Mutating an antibody Fv against a YopX domain protein

The starting design was an antibody Fv with no well-defined position on its target, a YopX protein domain-containing protein from Bacillaceae. Every structure and binding outcome described here came from computational prediction, and none was measured.

Target sequence: MRSGKKAVYKGKEYEYISTDDEIYKLFVRKGSDAPDDFEINEKGNFQKFVNRDELDDVYNIRQFAKYKGHTFPIWEMDGEKLLLGEGSYTIAQEVGFSPSELPWERGLYKKWVSKIDVEEIVEERKPL

Starting design: VH: QVQLQESGPGLVKPSQTLSLTCSFSGFSLSDDRVAVGWIRQPSGKGLEWLAYIFSDDDKYYNPSLKSRLTISKDTSKNQVSLKITSVTAADTAVYFCARVFRSANDYWGQGTLVTVSS VL: DIQMTQSTSSLSASVGDRVTITCRASQRVGMYLAWYQQKPGKAVKLLIYYASNLQSGVPSRFSGSGSGTDYTLTISSLQQEDFATYFCQQASSTTVTFGQGTKLEIK

HC and LC mark the binder's heavy and light chains, and residues are numbered sequentially along each chain rather than by an antibody scheme. Each design was made from the best design so far and compared with it.

1. The first design carried HC V100→P and HC S103→F, both in CDR-H3, and the calculation rated it about level with the start. Proline restricts a loop's backbone and phenylalanine offers a large nonpolar surface, but neither position had dependable contacts before or after. The starting design stayed in place.

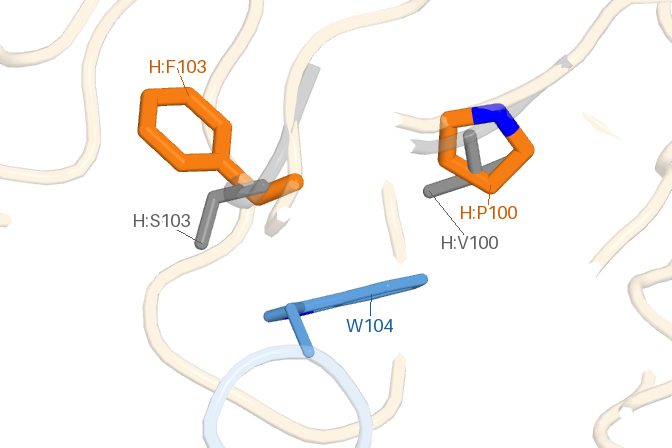
HC S103→F and HC V100→P near target W104, with the old binder laid onto the new pose, old side chains in gray, new ones in orange and the target in blue. Only one of the repeated predictions is pictured each time, with dashes for its possible hydrogen bonds; the text goes by what most predictions agree on, which may be fewer bonds.

2. LC S52→G in CDR-L2 and LC S93→T in CDR-L3 were together neither favored nor disfavored. One serine lost its side chain and the other gained a methyl group. Neither could be placed reliably against the target in either form, and the mutations were dropped.

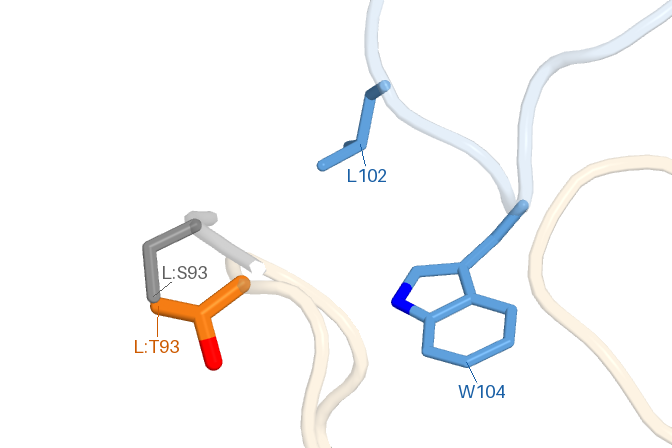
LC S93→T, with target L102 and W104.

3. HC F54→M in CDR-H2, paired with HC R102→W in CDR-H3, was disfavored by the calculation. A ring became a flexible chain, and a positive charge became a bulky ring. With no settled binding mode on either side of the comparison, contacts could not explain the decline.

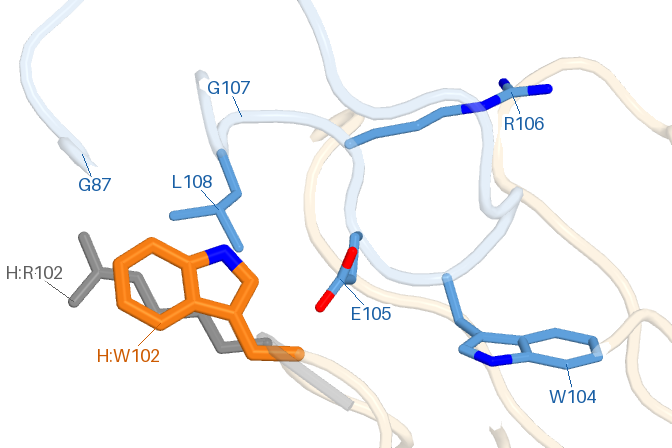
HC R102→W, with target G87, W104, R106 and L108.

4. With HC D32→R in CDR-H1 and LC M31→I in CDR-L1, the calculation showed no real preference. HC R32 grazed target R106, and LC I31 lay against target W75, where neither original residue had a defined partner. A nonpolar side chain suits a tryptophan ring, whereas two arginines may repel, but any separate effects were unresolved. The start remained the best design so far.

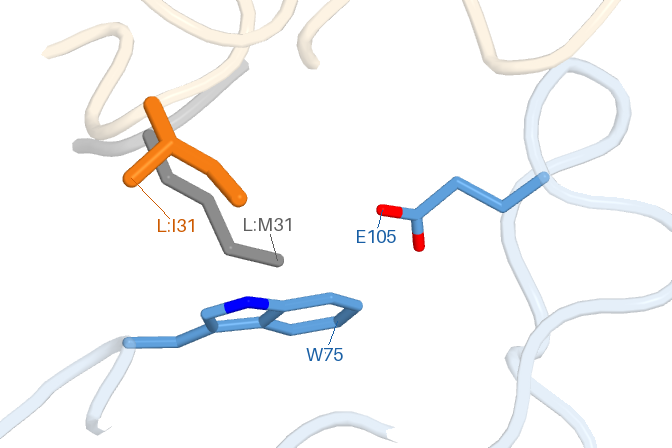
LC M31→I, with target W75 and E105.

5. Next came HC S103→A in CDR-H3 and LC M31→V in CDR-L1, a pair the calculation favored. Where placement had been uncertain, HC A103 now made a backbone-to-backbone hydrogen bond with target W104, and LC V31 rested on target W75. A small alanine may have let the backbones approach while valine supplied a compact nonpolar contact, though neither mutation was tested alone. Both were carried forward.

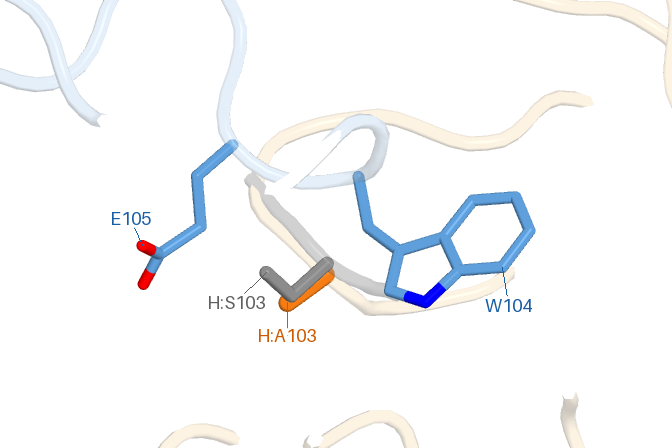
HC S103→A, with target W104 and E105.

6. HC Y60→A in CDR-H2 and LC T95→G in CDR-L3 were disfavored relative to design 5. HC Y60 had lain against target P103 and W104, while LC T95 had only brushed that tryptophan. Afterward, the binder had no dependable placement. Losing the tyrosine ring was a plausible cause, although glycine could also have loosened CDR-L3.

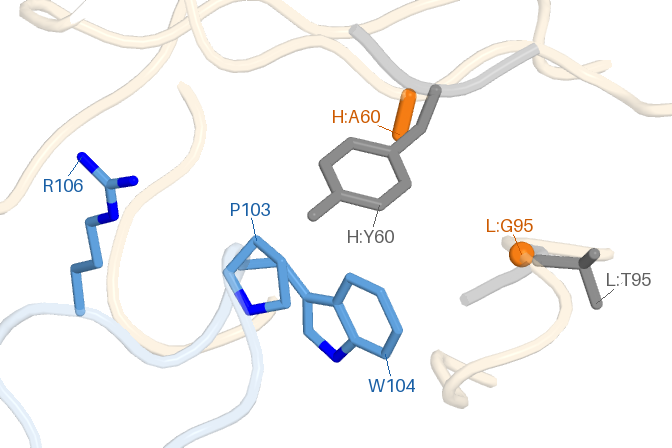
HC Y60→A and LC T95→G, with target P103, W104 and R106.

7. HC V100→Q and HC F101→Y in CDR-H3, together with LC S52→Y in CDR-L2, were favored by the calculation. HC V100 had scarcely reached target W104, and the longer glutamine settled against it. HC 101 went from a faint touch on that residue to no steady contact. LC 52 traded a hydrogen bond to target R62 for packing against it, as aromatic rings often do with arginine. The credit could not be divided, and all three were kept.

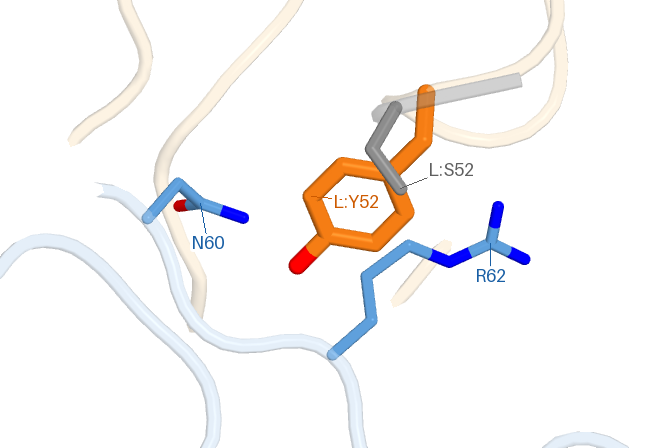
LC S52→Y, with target N60 and R62.

8. HC R102→H in CDR-H3 and LC S92→M in CDR-L3 came out about even with design 7, which was retained. Histidine leaned on target L108 as arginine had, and methionine, like serine, only skimmed target L102. This suggested that the contact at HC 102 did not specifically require arginine.

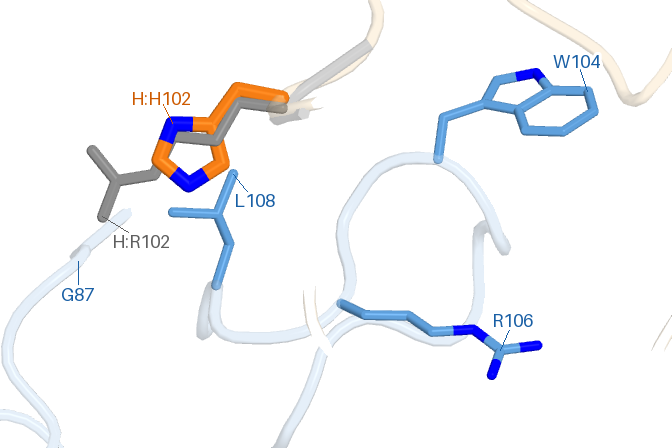
HC R102→H, with target G87, W104, R106 and L108.

9. A design combining HC Q100→R and HC R102→L in CDR-H3 with LC N53→Q in CDR-L2 was strongly disfavored. Previously, HC Q100 had sat against target W104, HC R102 against target L108, and LC N53 at the edge of target R62. The new design had no well-defined pose. A long, charged arginine may have fitted poorly beside the tryptophan, but the other mutations could have contributed.

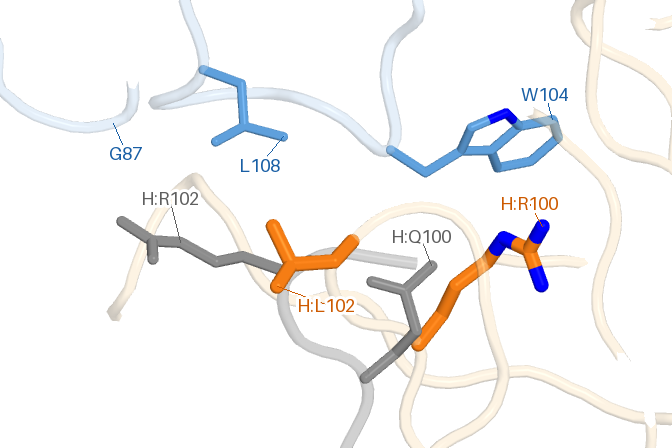
HC R102→L and HC Q100→R, with target G87, W104 and L108.

10. HC R102→M and HC A103→E in CDR-H3 came with LC A91→V in CDR-L3, and the calculation disfavored them by a wide margin. HC R102 had contacted target L108, HC A103 had bonded to the backbone of target W104, and LC A91 had lightly touched target L102 and W104. No reliable pose remained. Enlarging the two alanines may have crowded the tryptophan, though no single mutation could be blamed.

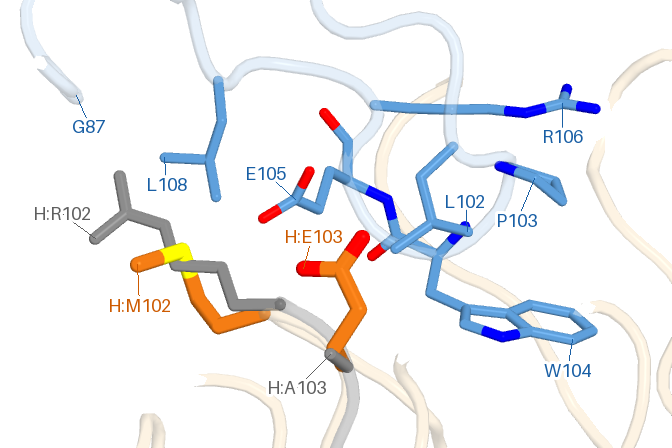
HC R102→M and HC A103→E, laid onto the earlier design's pose, with target L102, P103, W104 and L108.

11. HC Q100→S in CDR-H3 and LC Y52→Q in CDR-L2 were disfavored. The short serine lost glutamine's steady contact with target W104. LC Q52 still lay against target R62 and added a hydrogen bond to target N60. That extra bond apparently did not make up for the lost tryptophan contact, the lost tyrosine ring, or both.

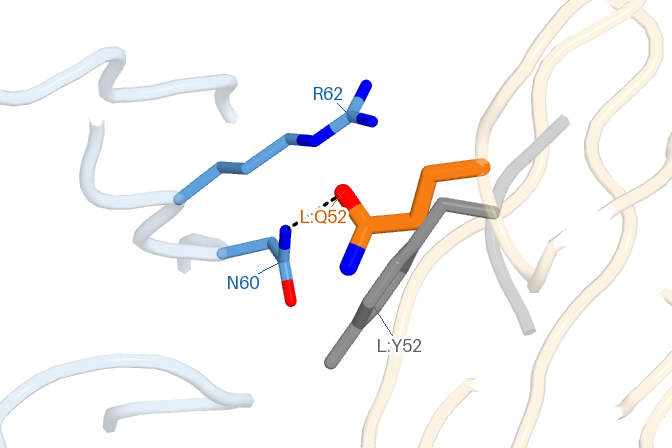
LC Y52→Q, with target N60 and R62.

12. For HC D56→N in CDR-H2 with LC T94→N in CDR-L3, the computed outcome was essentially unchanged. The salt bridge from HC 56 to target R106 became a hydrogen bond, and HC Y60 gained its own hydrogen bond to that arginine, perhaps compensating for the missing charge. LC 94 stayed against target P103. Design 7 remained the best design so far.

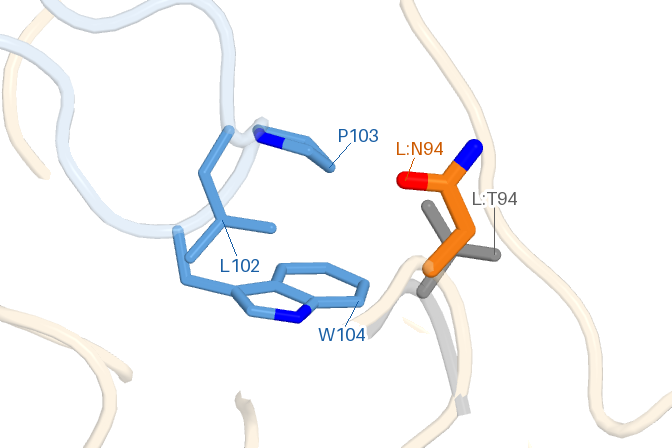
LC T94→N, with target L102, P103 and W104.

13. Two CDR-H1 mutations, HC D32→E and HC V34→F, were favored by the calculation. HC D32 had grazed target R106, and glutamate grazed target G107 as well, while HC 34 had no steady contact in either form. Elsewhere, HC Q100 gained a hydrogen bond to the backbone of target W104, and the backbone of LC A91 gained one to the same residue. HC R33 eased away from target R106 and G107, and LC Y50 from target L108. The benefit was probably indirect, perhaps from the loops resettling around the tryptophan. Both mutations were carried forward.

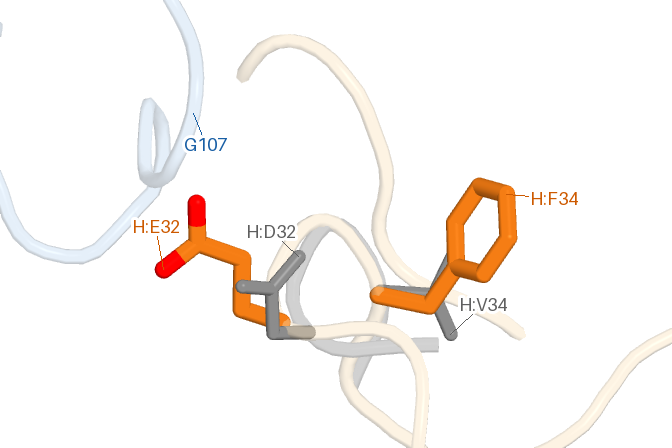
HC D32→E and HC V34→F, with target G107.

14. HC Q100→L in CDR-H3 and LC V31→I in CDR-L1 were heavily disfavored against design 13. Leucine still touched target W104, but its side chain could not make glutamine's hydrogen bond to the backbone there. Isoleucine rested on target W75 as valine had. The lost bond was the more visible explanation, although the extra bulk at LC 31 could not be ruled out.

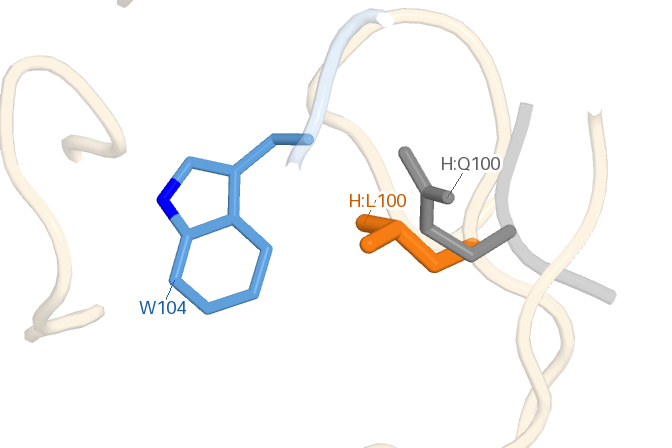
HC Q100→L, with target W104.

15. The next design joined HC R33→Y in CDR-H1, HC Y60→I in CDR-H2 and LC T94→W in CDR-L3, and the calculation disfavored it. HC 33 went from skimming target R106 and G107 to sitting against the glycine. HC 60 still met target P103 and W104, and LC 94 still met that proline. These contacts did not explain the decline, though this was the second disfavored design to remove the ring at HC 60.

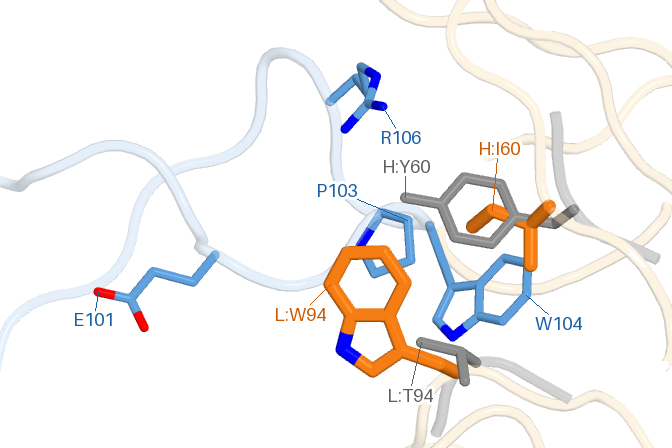
HC Y60→I and LC T94→W, with target E101, P103, W104 and R106.

16. LC Y50→H and LC Y52→Q, both in CDR-L2, were disfavored by the calculation. LC Y50 had spanned target W75, E86 and E105 and hydrogen-bonded to the last of these, whereas histidine kept only the tryptophan contact. LC 52 went from packing against target R62 to glancing contact with target N60, I61 and R62. The smaller replacements probably covered this surface less well.

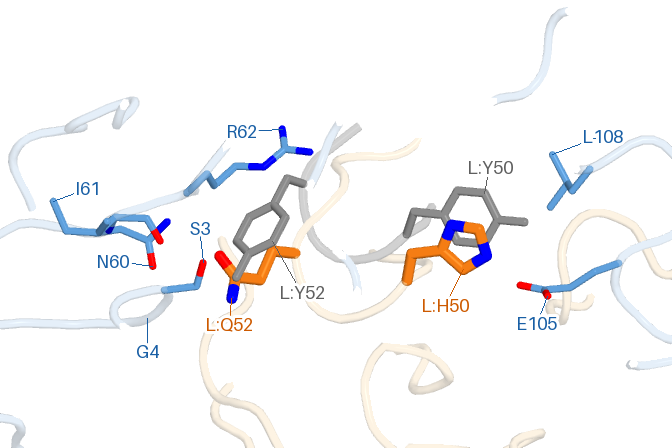
LC Y50→H and LC Y52→Q, with target N60, I61, R62 and E105.

Design 13 was the best overall. It carried HC D32→E, V34→F, V100→Q, F101→Y and S103→A, along with LC M31→V and S52→Y. The calculation favored it strongly over the start, although confidence in its predicted interface was only moderate.

Final design: VH: QVQLQESGPGLVKPSQTLSLTCSFSGFSLSDERFAVGWIRQPSGKGLEWLAYIFSDDDKYYNPSLKSRLTISKDTSKNQVSLKITSVTAADTAVYFCARQYRAANDYWGQGTLVTVSS VL: DIQMTQSTSSLSASVGDRVTITCRASQRVGVYLAWYQQKPGKAVKLLIYYAYNLQSGVPSRFSGSGSGTDYTLTISSLQQEDFATYFCQQASSTTVTFGQGTKLEIK

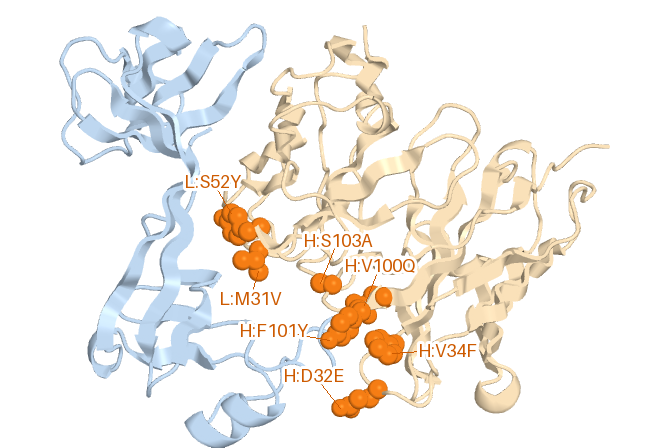
The final complex, with the target in pale blue, the binder in pale orange and the side chains that differ from the start as orange spheres.

So what did this target want from a binder? Above all, the predictions favored enclosing the target loop around W104. HC W49, Y52, F54 and Y60 supplied aromatic surfaces, LC A91 and V96 added small nonpolar ones, and the backbones of HC A103, LC A91 and LC S93 made hydrogen bonds. Glutamine appeared to suit HC 100 because it could both lie against the tryptophan and bond to its backbone. Nearby, acidic HC D56 and D58 paired with target R106, though asparagine was tolerated at HC 56. Either arginine or histidine at HC 102 served against target L108.

Across the rest of the site, the predictions favored compact valine at LC 31 against target W75, tyrosine at LC 50 reaching target E105, and tyrosine at LC 52 against target R62. The model also placed LC Y32 at target E105 and K110, with salt bridges from LC R28 to target E76 and from framework LC D70 to target K5, but those three positions were never varied.

Because mutations always came in groups, the lessons on what to avoid remained inferences. The predictions disfavored designs that removed the tyrosines at HC 60, LC 50 or LC 52, replaced HC Q100 with arginine, serine or leucine, or enlarged HC A103 and LC A91 together. They favored keeping aromatic walls around target W104, with small side chains where the binder's backbone bonded to it.